# A minibinder against a nuclear transport factor 2 family protein

The target was a nuclear transport factor 2 family protein from Bacteroidota.

Target sequence: MVTETFAKSFADTWAAAWNAHNLDAILSHYSDNFTIETPMAAKLLAGNEGVVHGKEAVREYWQIGLQRIPDLHFEILDVLTGINSLTIYYINTATGRKSAESLFFNDTGKIHRAFVMYS

Starting binder sequence: SAADDAAFADGLSEEEEALLREQQERAREVVENGDSSDEALERIMDEYKRRRRAAGFEDNPILLNVLRLLFYTLRAAQ

Here is the predicted structure of the unmutated complex.
Amino acid sequence: MVTETFAKSFADTWAAAWNAHNLDAILSHYSDNFTIETPMAAKLLAGNEGVVHGKEAVREYWQIGLQRIPDLHFEILDVLTGINSLTIYYINTATGRKSAESLFFNDTGKIHRAFVMYS
Amino acid sequence: SAADDAAFADGLSEEEEALLREQQERAREVVENGDSSDEALERIMDEYKRRRRAAGFEDNPILLNVLRLLFYTLRAAQ
């Protein structure tokens, strides 16, 4: 079960990894075969339904974002908790875009599914 | 997370968008016909570079990364 205390601490660590632009630190929170569902993947990839599978592909996806937004910086607006999940509501201060990202944890404490929603 | 939605699309002409989309379809066909090797990816990327140059466009590393992303996504789905 995800506690409110864990969720807030995790969100801070997660945002710090993103703000350091450290792909290895970011990916360390995820299982090897995780999936991320994001509207941007559907927009970038012809024929893709917005799902990226596995660390190899997701690393490349996130690399594109960091290359396009070299001043990317996430500021947490709120953290919501579920049973084995949490949602980080945040703003990218470089673009002004607000996002909600729901992260689902497996039995070893790694994220195995993630869903991204944009304002 | 590290979405690059508006800035990525800015500055691409209709011809550039068509070239990218066509190359994505070529990459899909290669993987769906059973070749998801690193060598196949390299050939797809080299072909795209040549097609861009033939059309008068400079190399664009971000677009190469988009092709690589598509290929990896298709490979992971196999």

Every structure and every change in binding described here was computed, and none was measured.

## The N-terminal loop and the helices that follow

When it came to arginine in place of Ala3 and methionine in place of Asp5, predicted binding got worse. Neither this mutant nor the starting design settled into a reliable pose, so contacts could not explain the difference. The starting design remained the incumbent, the best design so far.

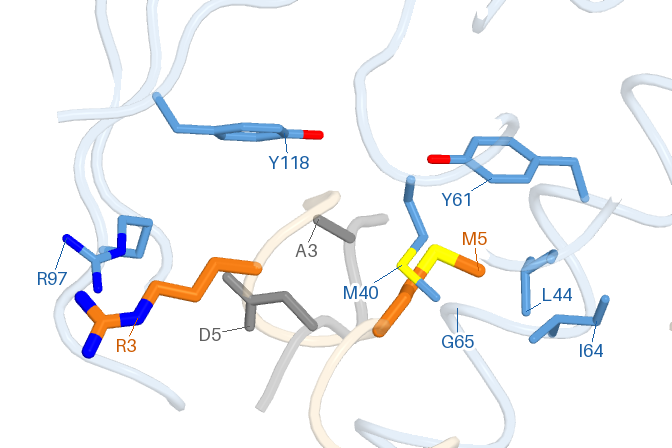
Arginine in place of Ala3 and methionine in place of Asp5 near the target's Met40, Tyr61 and Tyr118, with old side chains gray, new ones orange and target residues blue. Only one of the repeated predictions is pictured each time, with dashes for its possible hydrogen bonds; the text follows the consensus of the predictions, so the two can differ.

Once proline was introduced in place of Ala3, the modelled interaction strengthened, and this mutant became the incumbent. A well-defined pose emerged, with Pro3 resting against the target's Tyr61, Trp62 and Gly65 and its backbone hydrogen-bonded to the target's Tyr118. Proline restricts backbone rotation and offers a nonpolar ring, so it may have both steadied the loop and suited these aromatic neighbors.

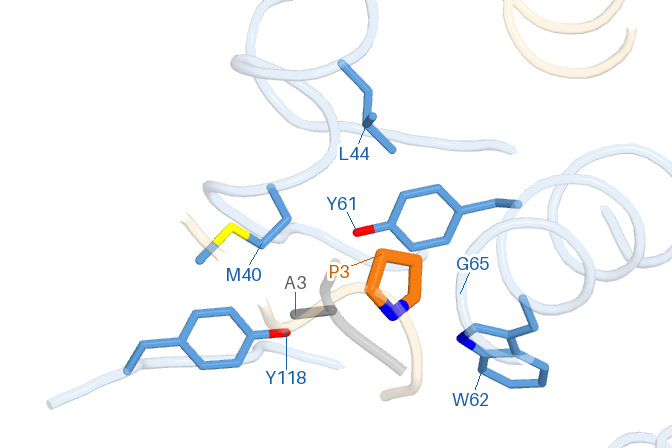
Proline in place of Ala3, with the target's Tyr61, Trp62, Gly65 and Tyr118.

With glycine in place of Ala7, predicted binding remained comparable, and the mutation was not kept. Either residue hydrogen-bonded from helix 1 to the target's Arg68 through its backbone, a contact that needs no side chain.

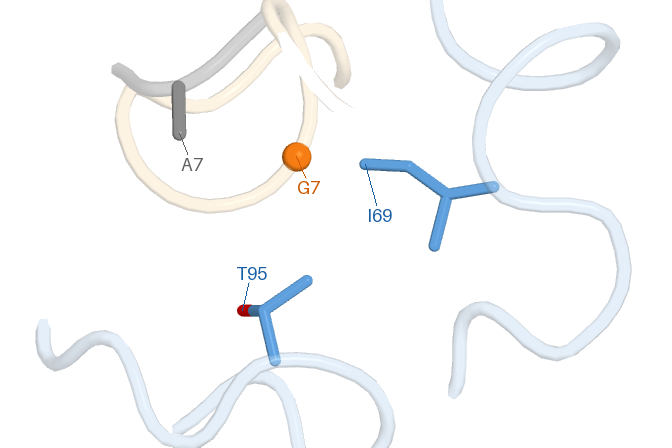
Glycine in place of Ala7, with the old binder laid onto the new pose and the target's Ile69 and Thr95 drawn.

Carrying arginine in place of Asp4, the binder was predicted to be weaker than the incumbent. Asp4 had hydrogen-bonded to the target's Asn92 and Thr95, lain against Arg97 and Tyr118, and bonded to Arg97 through its backbone. The mutant had no dependable pose. A long, positive side chain probably fitted poorly where a short acid had sat beside a target arginine.

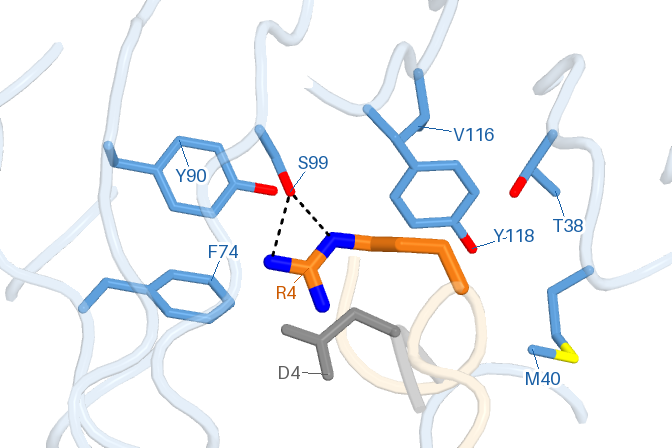
Arginine in place of Asp4, with the target's Thr38, Met40, Tyr90 and Tyr118.

Phenylalanine in place of Ser1, together with isoleucine in place of Gln24, matched the incumbent in the prediction, and neither was kept. Phe1 reached the target's Trp18, Leu72 and Phe74, but serine's backbone bond to the target's Tyr90 disappeared, as did Pro3's to Tyr118. In helix 2, Ile24 touched the target's Leu44 but could not reproduce glutamine's hydrogen bonds to the backbone of Leu44 and Ala46. New nonpolar contacts may have offset the lost polar ones.

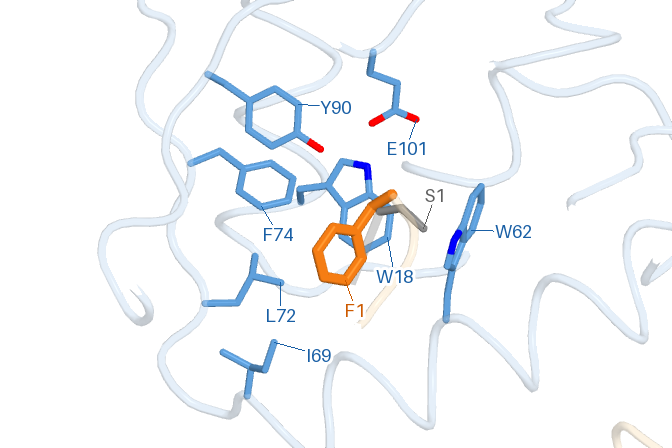
Phenylalanine in place of Ser1, with the target's Trp18, Trp62, Leu72 and Phe74.

## Helix 4 and the loop beside the target's helix

For the modelled complex, phenylalanine in place of Val66 was an affinity-neutral change and was set aside. Valine, in helix 4, had touched the target's Ile64, and the larger ring reached Leu44 as well. Meanwhile the binder's Asp4 and Asp5 lost contacts, which may have cancelled any benefit.

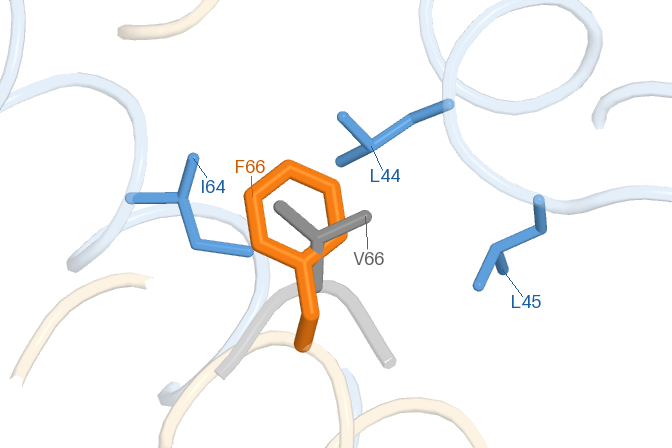
Phenylalanine in place of Val66, with the target's Leu44, Leu45 and Ile64.

When it came to glycine in place of Asp10 and glutamate in place of the binder's Arg68, predicted binding got far worse, and no reliable pose remained. Asp10 had made no lasting target contact, whereas Arg68 had lain against the target's Glu60. Glutamate could have repelled that acid, and glycine could have loosened helix 1, but the pairing left their shares unresolved.

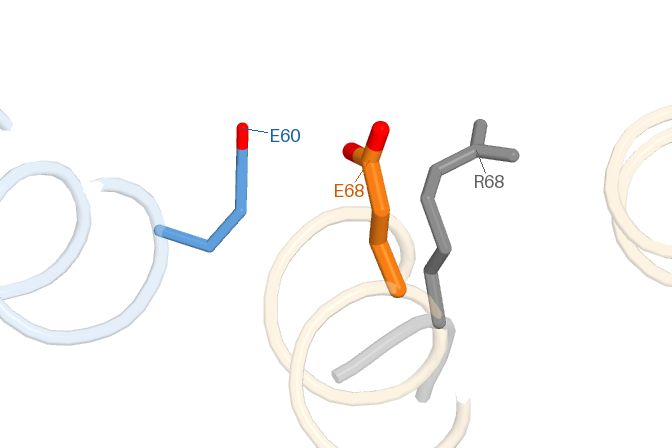
Glutamate in place of the binder's Arg68, with the target's Glu60.

Once leucine was introduced in place of Ala2, the computed interaction weakened. Alanine's methyl group had nestled among the target's Trp18, Trp62, Gly65 and Leu66, and with leucine the pose became uncertain. Although these surroundings were nonpolar, they probably lacked room for a long, branched side chain.

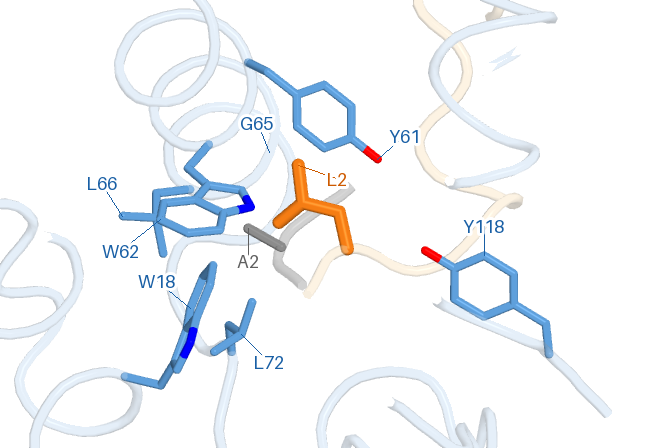
Leucine in place of Ala2, with the target's Trp18, Trp62, Gly65 and Leu66.

With glutamine in place of the binder's Arg68, predicted binding deteriorated, again without a trustworthy pose. This time the position was changed alone, and to an uncharged residue. The result suggested that arginine's positive charge or reach beside the target's Glu60 was useful in itself.

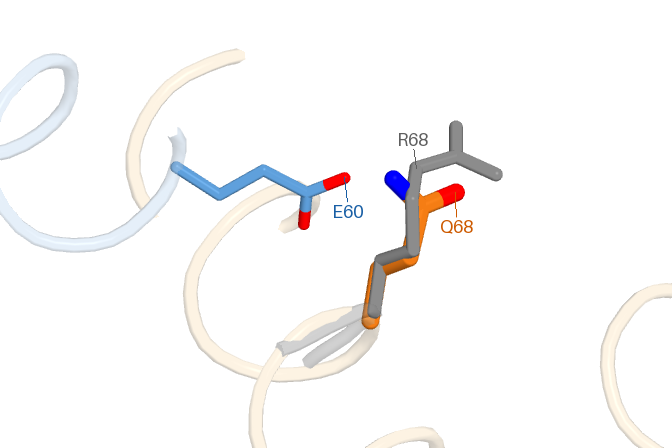
Glutamine in place of the binder's Arg68, with the target's Glu60.

Carrying serine in place of Asn65, the binder was predicted to be stronger, and it became the incumbent. Both residues touched the target's Ile64, but asparagine had hydrogen-bonded to the target's Gln67, while serine bonded to Glu60. A short hydroxyl donor may have suited that carboxylate, even though the binder's Gln24 and Arg28 lost their bonds to the target's Ala46 backbone.

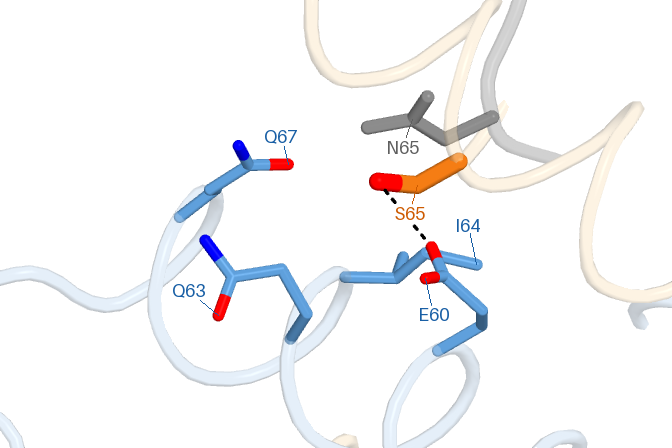
Serine in place of Asn65, with the target's Glu60, Ile64 and Gln67.

Aspartate in place of Ile62 outperformed the incumbent by a wide predicted margin and was carried forward. Isoleucine had pressed against the target's Gln67 and Arg68, whereas aspartate only grazed them, so direct contacts did not account for the gain. An acid plausibly suited this polar, positive patch better than a hydrocarbon did. Elsewhere, the binder's Gln24 regained its bond to the target's Ala46, and its Asp38 no longer sat near the like-charged target Glu56.

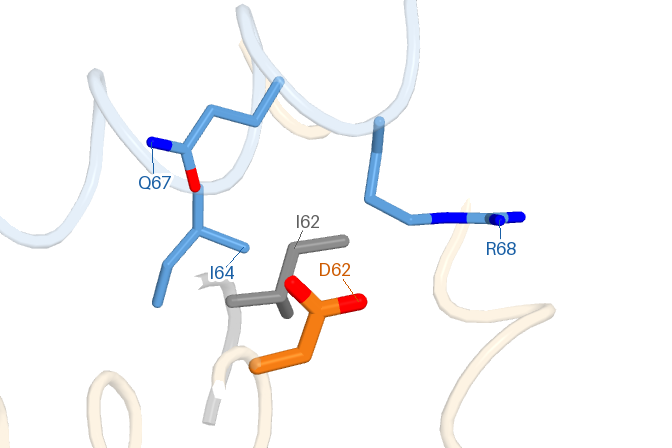
Aspartate in place of Ile62, with the target's Ile64, Gln67 and Arg68.

## The two ends of the binder

For the modelled complex, histidine in place of Ser1 was an affinity-reducing change. The ring lay against the target's Trp18, Phe74 and Tyr118, but serine's backbone bonds to Tyr90 and Glu101 were lost, along with Pro3's to Tyr118. Phenylalanine had caused similar disruption in a double mutant that held level, so bulk alone was an incomplete explanation. Histidine's more polar ring may have compensated less well for the lost bonds.

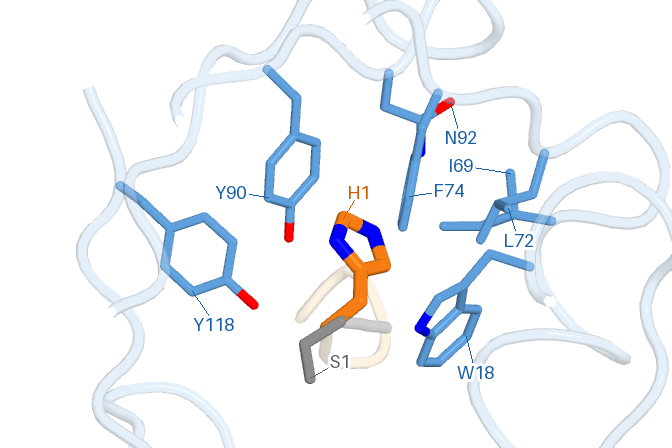
Histidine in place of Ser1, with the target's Trp18, Phe74, Tyr90 and Tyr118.

When it came to glutamate in place of Asp5, predicted binding stayed where it was, and aspartate was retained. Aspartate had only brushed the target's Met40, while the longer glutamate lay against it and formed salt bridges with the target's Lys43 and Arg97. Such pairs can yield little because charged groups must shed water to form them, and the binder's Asp4, Phe8 and Gln24 also lost some packing.

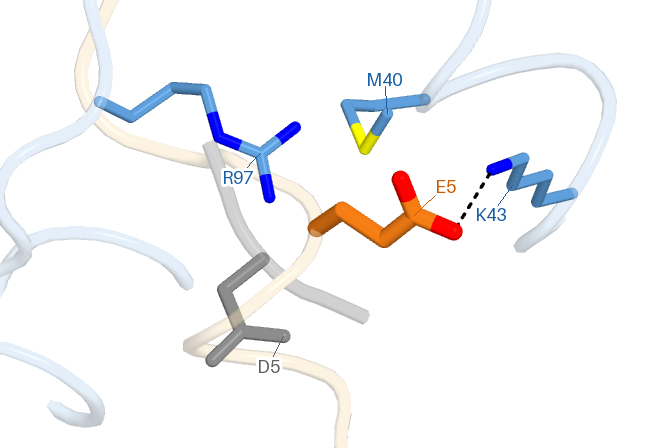
Glutamate in place of Asp5, with the target's Met40, Lys43 and Arg97.

Once leucine was introduced in place of Ala77, the computed interaction persisted essentially unaltered, and the mutation was dropped. Both residues, at the end of helix 4, touched the target's His53. The larger side chain found no new partner.

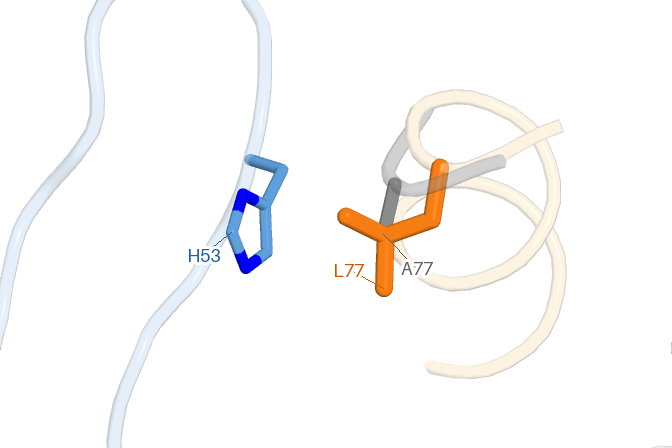
Leucine in place of Ala77, with the target's His53.

With glutamine in place of Arg75, predicted binding deteriorated sharply. Arginine had formed a salt bridge with the target's Glu56, which the shorter, neutral glutamine scarcely reached. The binder's nearby Thr73 also lost its hold on the target's Val52 and His53, suggesting that the charge pair had helped secure this end of the helix.

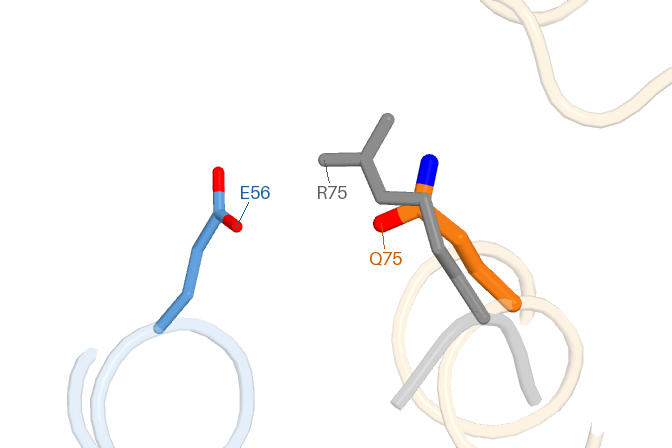
Glutamine in place of Arg75, with the target's Glu56.

Carrying proline in place of Ala2 and serine in place of Thr73, the binder was predicted to be stronger than the incumbent, which it replaced. Ala2 had touched the target's Trp18 and Gly65, whereas Pro2 only skimmed Tyr61. Ser73 kept threonine's hydrogen bond to the target's His53 backbone but gave up contact with Val52. These sparser contacts did not explain the gain. Consecutive prolines may have stiffened the loop, but neither mutation was tested alone.

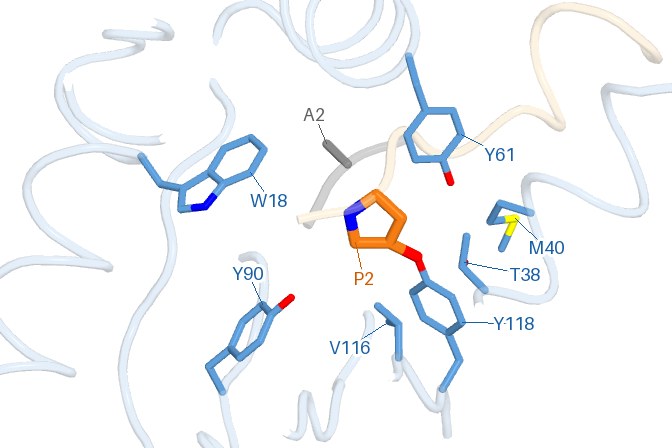
Proline in place of Ala2, with the target's Trp18, Tyr61 and Tyr118.

## Around the target's Leu44 and at the binder's tip

Leucine in place of both Ala9 and Tyr72 outperformed the incumbent in the prediction, and both mutations were carried forward. Ala9 had lacked a steady partner, while Leu9 reached from helix 1 to the target's Leu44. Leu72 kept tyrosine's contacts with the target's Glu56 and Ala57 but left Glu60, to which the binder's Ser65 now hydrogen-bonded. Either the added nonpolar packing or the rearrangement around Glu60 could have helped.

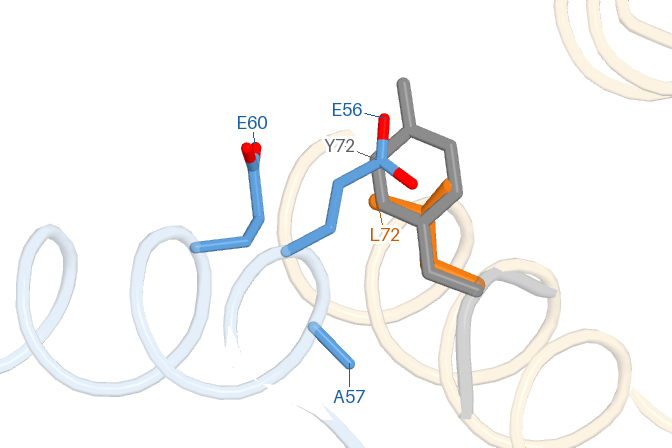
Leucine in place of Tyr72, with the target's Glu56, Ala57 and Glu60.

For the modelled complex, tryptophan in place of Gln24 was a strongly affinity-reducing change. Glutamine had hydrogen-bonded to the target's backbone at Leu44 and Ala46 and lain against Leu45 and Ala46. Tryptophan made only glancing contact with Ala46, and the binder's Arg28 lost its bond there too. Isoleucine had forfeited glutamine's bonds without a net penalty, albeit alongside another mutation, so tryptophan's bulk probably added to the damage.

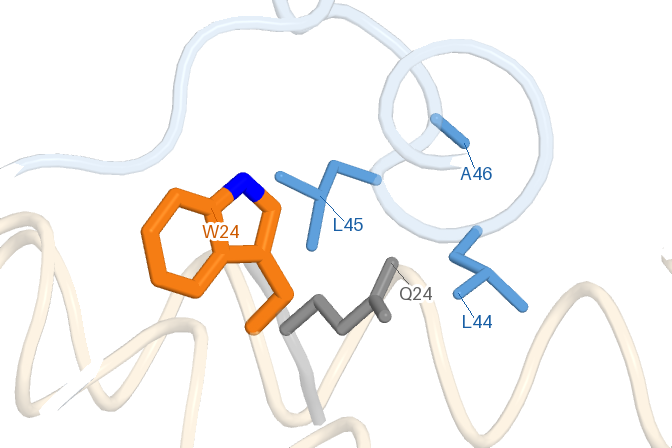
Tryptophan in place of Gln24, with the target's Leu44, Leu45 and Ala46.

When it came to asparagine in place of Ser1, predicted binding stayed where it was, and serine was retained. Asparagine preserved the hydrogen bond to the target's Glu101 and the backbone bonds to Tyr90 and Tyr118. It also bonded to the target's Trp62 while losing contact with Trp18. Another small polar residue could apparently do much the same job.

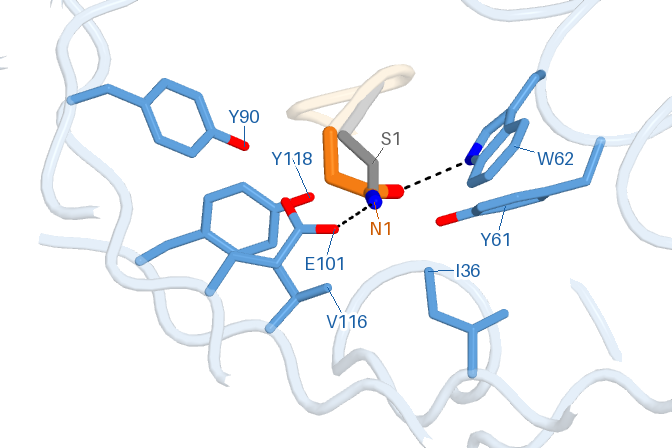
Asparagine in place of Ser1, with the target's Trp62, Tyr90, Glu101 and Tyr118.

## The interface as a whole

The best design carried Pro2, Pro3, Leu9, Asp62, Ser65, Leu72 and Ser73. It was predicted to bind far better than the starting design, with a confidently modelled interface.

Final binder sequence: SPPDDAAFLDGLSEEEEALLREQQERAREVVENGDSSDEALERIMDEYKRRRRAAGFEDNPDLLSVLRLLFLSLRAAQ

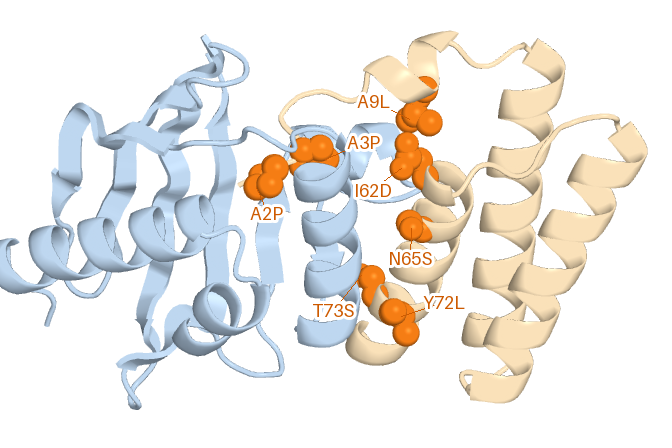
The whole final complex, with the target pale blue, the binder pale orange and side chains that differ from the start as orange spheres.

At the binder's N terminus, the predictions favored compact residues among the target's aromatic side chains. That meant serine or asparagine at position 1 near the target's Glu101, proline at 3 against Tyr61, and aspartate at 4 beside Asn92, Thr95 and Arg97. Proline at 2 was favored only as part of a pair. In helix 2, Gln24 bonded to the target's backbone at Leu44 and Ala46, while Leu9, also introduced in a pair, covered Leu44 from helix 1.

Along helix 4, the predictions favored complementary charges. In the final model, the binder's Asp62, Arg68 and Arg75 formed salt bridges with the target's Arg68, Glu60 and Glu56, respectively. Its Ser65 and Ser73 supplied short hydrogen-bonding groups, and its leucines at 69, 70 and 72 provided nonpolar packing.

The predictions argued against histidine at binder position 1, leucine at 2, arginine at 4, tryptophan at 24, and giving up either arginine at 68 or 75. Larger side chains at 5, 66 and 77 brought no computed benefit. Overall, the models favored side chains that matched the local space and charge while preserving hydrogen bonds to and from the backbone.